# Redesigning a nanobody against a ricin B lectin domain

The target is a ricin B lectin domain-containing protein from *Paenibacillus larvae*.

Target sequence: MYQIVTALNDTSVVDLNRSDNEVTLWSNHGGDNQKWKFVYNRDKTAYQIKSVSDKNLVLAWNAIPNSKQVFATPNQYKEEHYWILEECKDGYYIIKNKKDPTLFFNFSKSFTIFFLVIK

Starting nanobody, numbered sequentially along the chain: DVQLVESGGGLVQPGGSLRLSCAASGRTFGTVLMGWFRQAPGKEREFVVAIFERGVTDDAVSLEGRFTISRDNAKNTVYLQINSLRPEDTAVYYCASSLRFSFGRYSGPKEWDYWGQGTLVTVSS

Predicted structure:
């Protein structure tokens, strides 16, 4: 079980809002809705990131062109339900969506999110 | 509650520069994101720029890099430097803060929890 911290702020973590399944950065309070299980799929060469607070929900991109929205959704094994972790300096990871390598967004912003995964 | 107070607005000539300030006070614990919006007469409030705690920033592409946000964490204050002012930059500028960062949606005003009263910037020849 891991929290996903960010290089953007010192005290915020990736948080699941259980009322609407929105995923945001929120102040760390250590609840299960701020904990994630990383499950590797060898055939996809990618992870699913499962909610500890609701085992049926995985972290997903909404698959809408030009959108960068990330939600928790029931696992349907779609490409946008998978994530590629690329290690970078100082123990940080870039967590990229498998479905969209950012070309849909024309260089403005990418799905690249700089996170440090901390147990 | 968080209170946000903007200052530094005024009348400037085209091509000029202006620096706005936003002082945050009250229960600022848990603030994840601060930023600036603006609202021109007859238009909807639009995103200008945001800054995270560690100083990473994101700005609206349409503003061509003329708007720079910075922060002073010791004073709990953010600044907006506006350069090469144009008449279309005339607007009320609002400071905002949020307890959350909404991936891919934070440029929408509804994603922000606290707002200042606004400071008017007028650019006229």
């Amino acid at each position: 079980m891991y929290q996903i911290v960010t290089a953007l702020n010192d005290t915020s973590v990736v948080d699941l809002n259980r009322s609407d399944n929105e995923v945001t950065l929120w102040s760390n309070h250590g609840g299960d809705n701020q904990k994630w299980k990383f499950v590797y799929n060898r055939d996809k060469t990618a992870y699913q990131i499962k909610s500890v607070s609701d085992k049926n929900l995985v972290l997903a991109w909404n698959a809408i062109p030009n959108s960068k929205q990330v939600f928790a959704t029931p696992n349907q094994y779609k490409e946008e339900h998978y994530w590629i972790l690329e290690e970078c300096k100082d123990g940080y990871y870039i967590i990229k969506n498998k479905k969209d390598p950012t070309l849909f967004f024309n260089f403005s912003k990418s799905f690249t999110i700089f996170f440090l995964v901390i147990k | 509650d968080v209170q946000l107070v903007e200052s530094g607005g005024g009348l400037v000539q085209p091509g000029g520069s202006l620096r706005l300030s936003c002082a945050a006070s009250g229960r600022t614990f848990g603030t994840v994101l601060m930023g600036w919006f603006r609202q021109a007469p007859g238009k909807e409030r639009e995103f200008v720029v945001a800054i995270f705690e560690r100083g990473v920033t994101d700005d609206a592409v349409s503003l061509e890099g003329r708007f720079t946000i910075s922060r002073d964490n010791a004073k709990n204050t953010v600044y907006l430097q506006i350069n090469s002012l144009r008449p279309e930059d005339t607007a009320v500028y609002y400071c905002a803060s949020s307890l959350r960062f909404s991936f891919g949606r934070y440029s929408g005003p509804k994603e922000w929890d606290y707002w200042g009263q606004g400071t008017l910037v007028t650019v006229s020849s």

All structures and outcomes here are computed predictions, not laboratory measurements.

## Step 1: R54Q

R54, in the binder's CDR2 loop, forms a salt bridge with target D10 and holds target L8 through packing and a backbone hydrogen bond. With R54Q, predicted affinity decreases sharply, and the starting design remains the current lead. No reliable pose emerges, but glutamine is neutral, so losing the charge pair is a plausible cause.

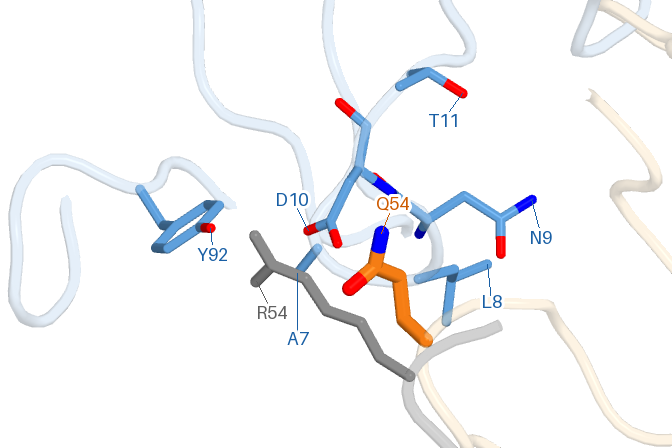
R54Q overlaid on the earlier pose, with the old side chain gray, the new one orange, and target residues, including L8 and D10, blue. Throughout, dashed lines are the polar contacts of just the one model drawn; the text counts only contacts that most of the models share.

## Step 2: F101W, G104A, R105Q

In CDR3, F101 lies against target L25, G104 grazes target K68 and Q69, and R105 pairs with target E22. Enlarging the first two and neutralizing the third gives a far poorer predicted binder, which is dropped. Its placement is uncertain; crowding or the missing charge could be responsible.

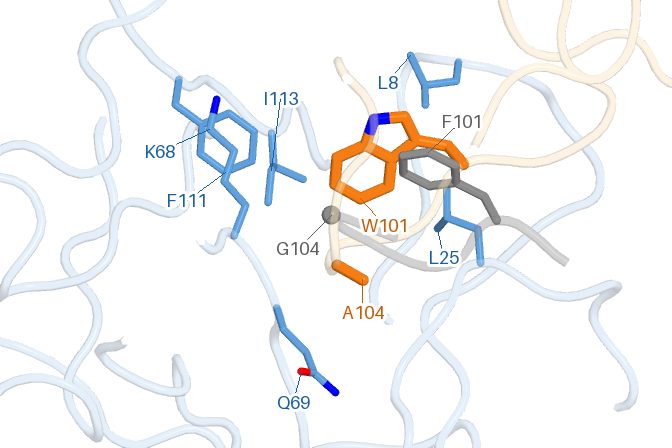
F101W and G104A near target L25, K68 and Q69.

## Step 3: F101Y

Binder F101, which packs against target L25 and hydrogen-bonds to it backbone to backbone, gains a hydroxyl. The modelled interaction gets stronger, and F101Y enters the current lead. Tyrosine makes the same contacts, so they do not explain the gain.

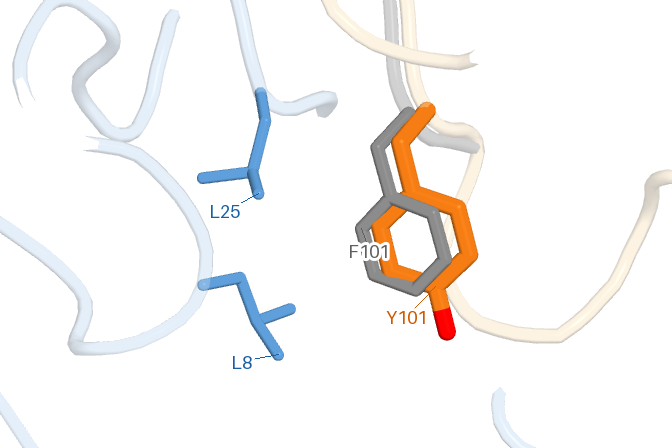
F101Y beside target L8 and L25.

## Step 4: L99K

L99 in CDR3 rests on target W26. Substituting lysine leaves predicted affinity about the same, and the change is not kept. K99 still meets W26, as binder V32 now does too. Lysine's hydrocarbon stem probably stands in for leucine against the ring.

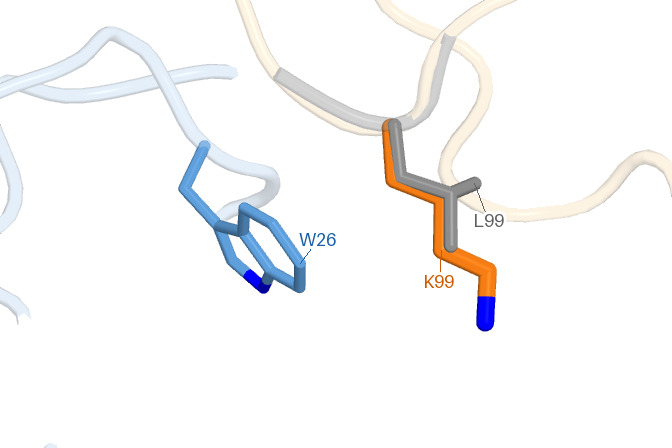
L99K beside target W26.

## Step 5: R54I, R100V, Y101L

Aliphatic side chains replace R54, the partner of target D10; R100, which covers target T24 and W26; and Y101, on target L25. Predicted affinity decreases steeply, so the current lead stands. No dependable pose is found, and the loss of either arginine or the aromatic ring could contribute.

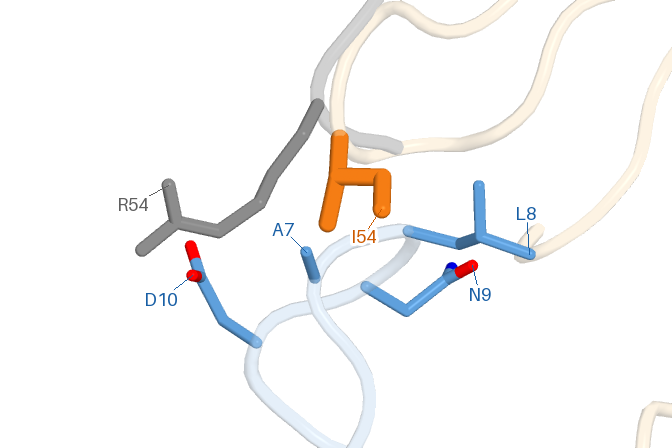
R54I overlaid on the earlier pose, near target L8, N9 and D10.

## Step 6: Y106W

Y106 in CDR3 has no consistent target contact. With tryptophan there, the modelled interaction is essentially unchanged, and tyrosine stays. Binder V61 picks up target K109, but W106 also lacks a steady partner, which may explain the indifference.

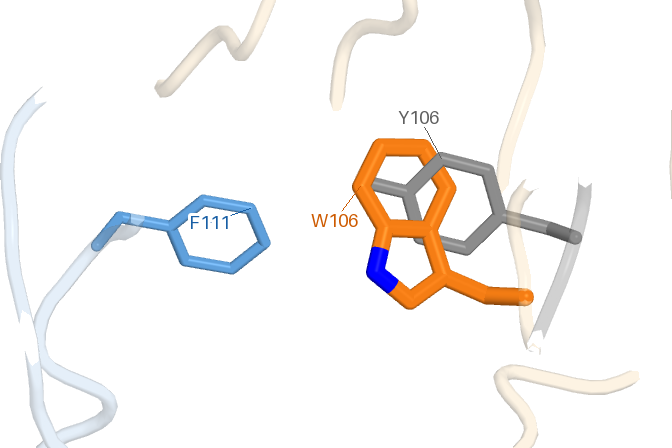
Y106W with target F111.

## Step 7: F52Y, D58N, R105K

In CDR2, F52 leans on target L8 and D58 brushes target K109, while CDR3's R105 pairs with target E22. The variant is a much poorer predicted binder and is discarded.

Y52 adds target F111, N58 packs against K109, and K105 keeps the salt bridge. However, the pose shifts: binder V32 and E53 lose hydrogen bonds to target N9 and D10, respectively, and binder V56 leaves L8. These losses seem to outweigh the added packing.

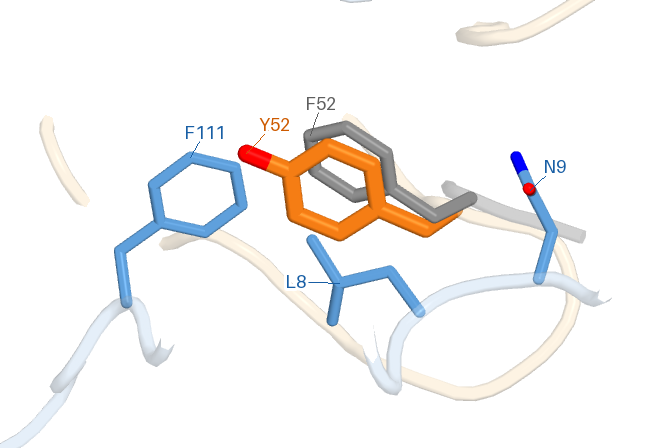
F52Y among target L8, N9 and F111.

## Step 8: E53Q, D58L, S102R

Binder E53 hydrogen-bonds to the backbone of target D10, bringing two negative charges close together. D58 and CDR3's S102 only skim target K109 and T24, respectively. Predicted affinity increases, and all three substitutions join the current lead.

Q53 keeps that hydrogen bond and adds others to target N9 and D10. R102 lies along T24 and forms a salt bridge with target E22, while L58 has no steady contact. Binder F103 also gains target V70, and R105 leaves target Q69. Better charge matching is a likely reason, though no substitution is tested alone.

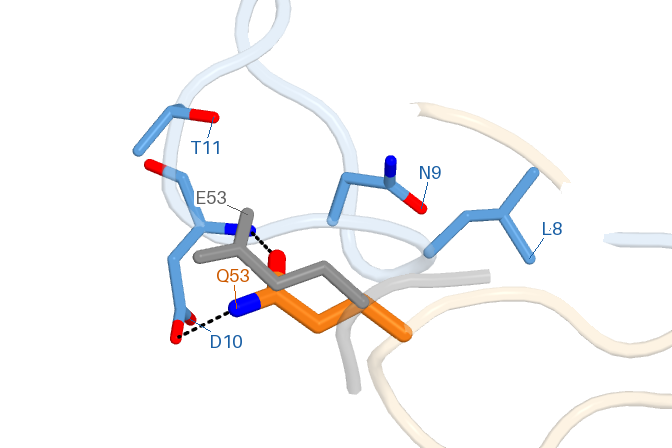
E53Q beside target N9 and D10.

## Step 9: G30D, L99K, S107Y

G30 in CDR1 grazes target S27, L99 rests on target W26, and S107 in CDR3 has no regular partner. Predicted affinity holds roughly level, so none of the substitutions is retained. D30 hydrogen-bonds to S27, K99 keeps W26, and Y107 remains unengaged. The new bond may merely replace one with water.

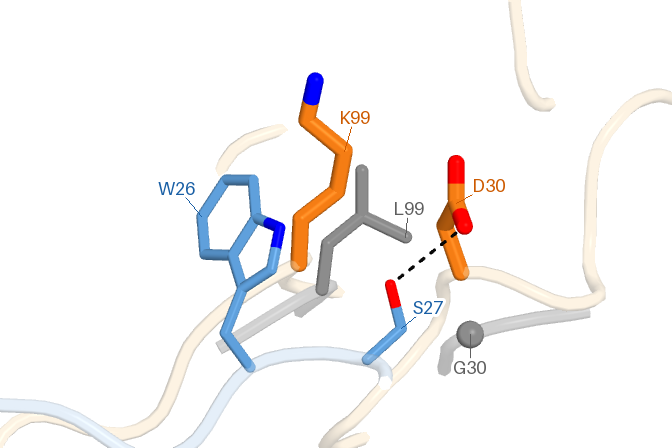
L99K and G30D with target W26 and S27.

## Step 10: G30D, L33A, L99K

The substitutions near target S27 and W26 return alongside one at CDR1's L33, which has no stable target contact. The modelled interaction gets much weaker, with no trustworthy pose, and the variant is set aside. Step 9 makes L33A the main suspect, perhaps because leucine supports the binder's loops, but it is not isolated.

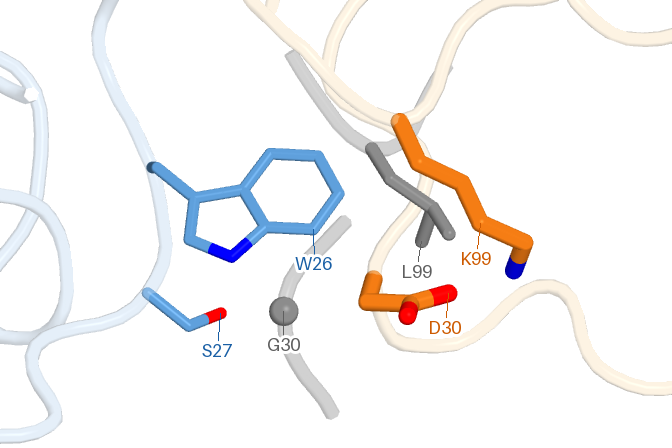
L99K and G30D near target W26 and S27.

## Step 11: G30R, Q53P, D59E

Binder G30 skims target S27, Q53 hydrogen-bonds to target N9 and D10, and CDR2's D59 lacks a steady partner. This is a far poorer predicted binder, and the current lead is unchanged. R30 makes only glancing contact and E59 nothing consistent, while binder V56 and F103 gain target F111 and F105, respectively. P53 retains only packing on N9, so the lost hydrogen bonds are a plausible, unproven cause.

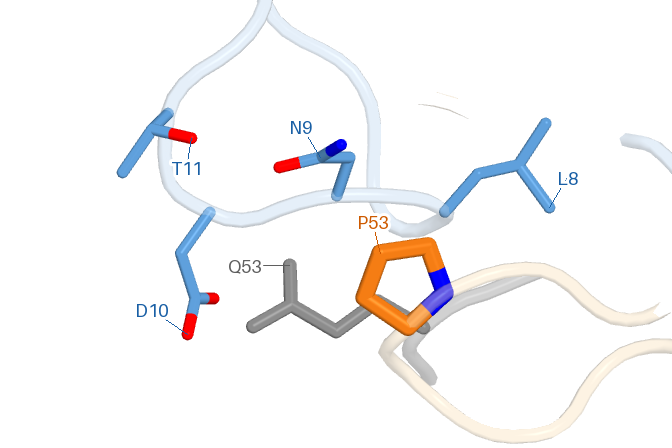
Q53P beside target N9 and D10.

## Step 12: R54V

Valine replaces binder R54, which contacts target L8, N9 and D10. Predicted affinity decreases greatly, so arginine stays. V54 only packs against L8, and neighbouring Q53 loses its packing on D10 and its bond to that residue's backbone. Together with step 1, this suggests that the long, charged side chain anchors CDR2.

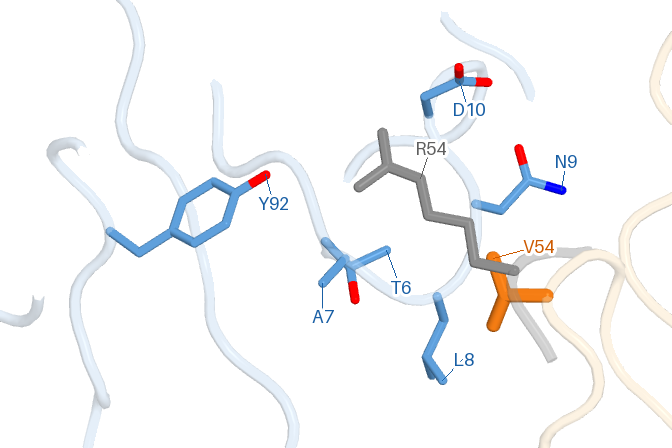
R54V near target L8, N9 and D10.

## Step 13: D59K

This substitution reverses the charge of binder D59, which makes no lasting target contact. The modelled interaction is about as strong as before, and the change is not adopted. Binder V56 gains target F111, but K59 stays unengaged, so charge here probably matters little.

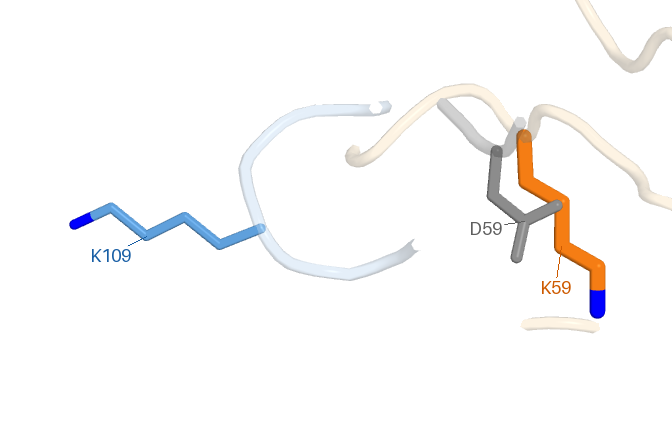
D59K with target K109.

## Step 14: R54G, F103Y, R105D

Binder R54 and R105 pair with target D10 and E22, while F103 nestles among target V23, T24, L25, V70 and I113. A much poorer predicted binder results and is rejected. Without a reliable pose, the cause is unclear: both arginines disappear, aspartate could repel E22, and a hydroxyl may suit the largely hydrophobic patch poorly.

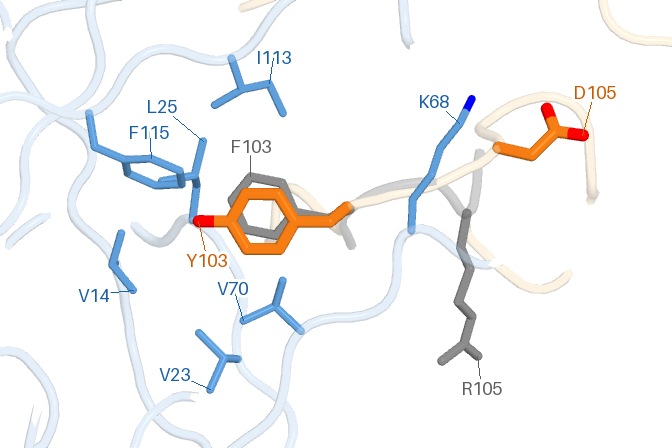
F103Y and R105D with target V23, L25, V70 and I113.

## Step 15: V32H, R100F, F103Y

V32 in CDR1 makes a backbone hydrogen bond to target N9 and touches target L25. Binder R100 hydrogen-bonds to target T24, and F103 occupies the hydrophobic patch. Predicted affinity decreases heavily, leaving the current lead in place. The pose is unresolved; added bulk, buried polarity or the lost T24 bond could each contribute.

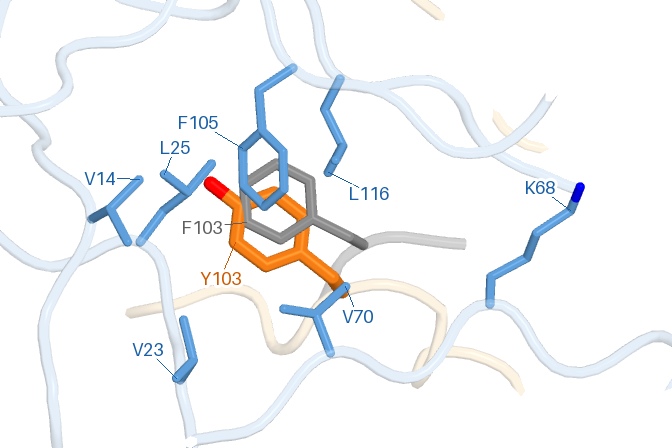
F103Y among target V23, L25 and V70.

## Step 16: V56I

V56 in CDR2 touches target L8. Isoleucine makes a comparable predicted binder and is not carried forward. It keeps L8 and also reaches target F111, a contact that apparently adds little.

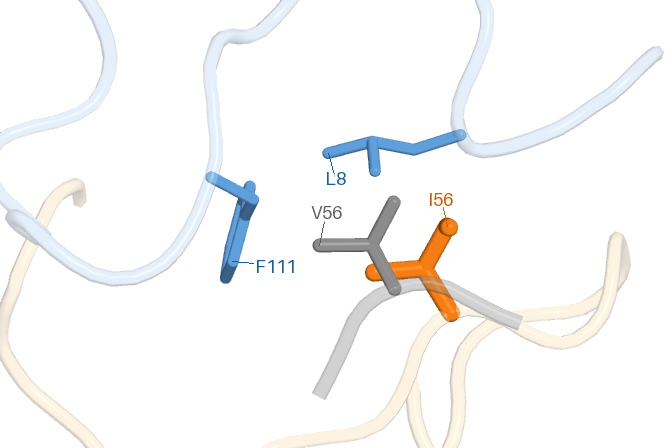
V56I with target L8 and F111.

## Step 17: V32H

Binder V32, which engages target N9 and L25, now changes alone. The modelled interaction gets far weaker, and valine remains. H32 merely brushes target N9 and S12, while binder Q53 loses its packing on target D10 and its bond to D10's backbone. The larger, more polar ring probably fits badly and disturbs CDR2, which could also account for step 15.

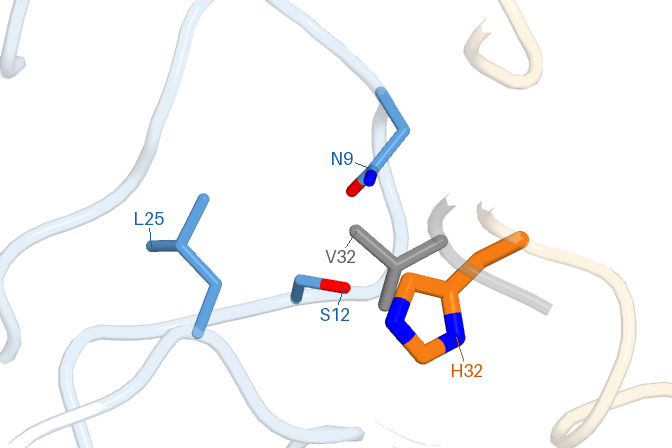
V32H near target N9, S12 and L25.

## Step 18: R100K, Y101K, R102K

Lysines replace the CDR3 stretch running along target E22, T24, L25 and W26. Predicted affinity decreases sharply, no convincing pose emerges, and the variant is dropped. Positive charge alone appears insufficient, perhaps because lysine lacks arginine's broad hydrogen-bonding group and tyrosine's ring.

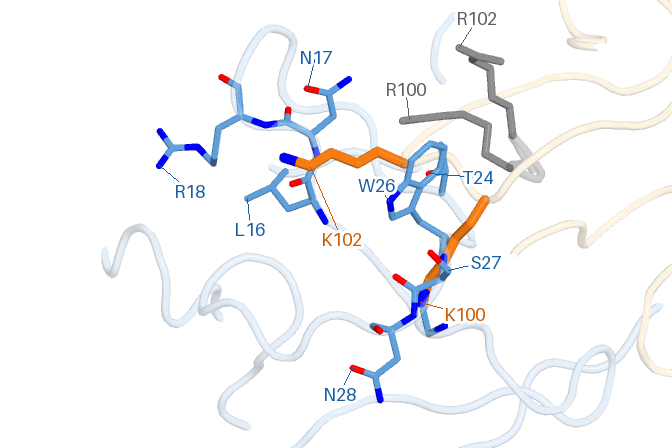
R100K and R102K overlaid on the earlier pose, near target T24 and W26.

## What this target wants from a binder

The best design comes from step 8 and carries E53Q, D58L, F101Y and S102R. It is a far better predicted binder than the start, with a confidently modelled interface.

Final sequence: DVQLVESGGGLVQPGGSLRLSCAASGRTFGTVLMGWFRQAPGKEREFVVAIFQRGVTLDAVSLEGRFTISRDNAKNTVYLQINSLRPEDTAVYYCASSLRYRFGRYSGPKEWDYWGQGTLVTVSS

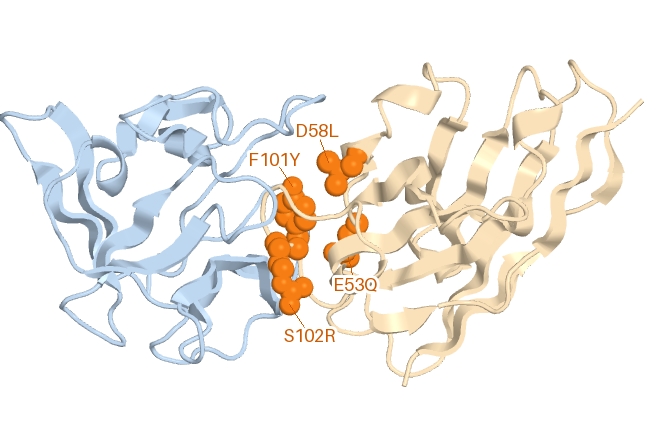
The final complex, with the target pale blue, the binder pale orange and the substituted side chains as orange spheres.

At the target's L8–D10 loop, the predictions favor arginine at binder position 54 and a compact valine at 32, both supported by single substitutions. Binder F52 and V56 supply hydrophobic packing on L8, and a neutral hydrogen-bonding glutamine appears to suit position 53.

Along the target's E22–W26 strand, they favor tyrosine over phenylalanine at binder position 101. The best design also places F103 in the hydrophobic patch, R100 over T24 and W26, and R102 and R105 against E22, although these positions are only changed in combination. Position 99 accepts leucine or lysine.

The predictions argue against replacing binder R54 with a shorter neutral residue or putting histidine at 32 and, less certainly, against proline at 53 or alanine at 33. Extra contacts with target S27, K109 or F111 bring no evident gain in predicted affinity.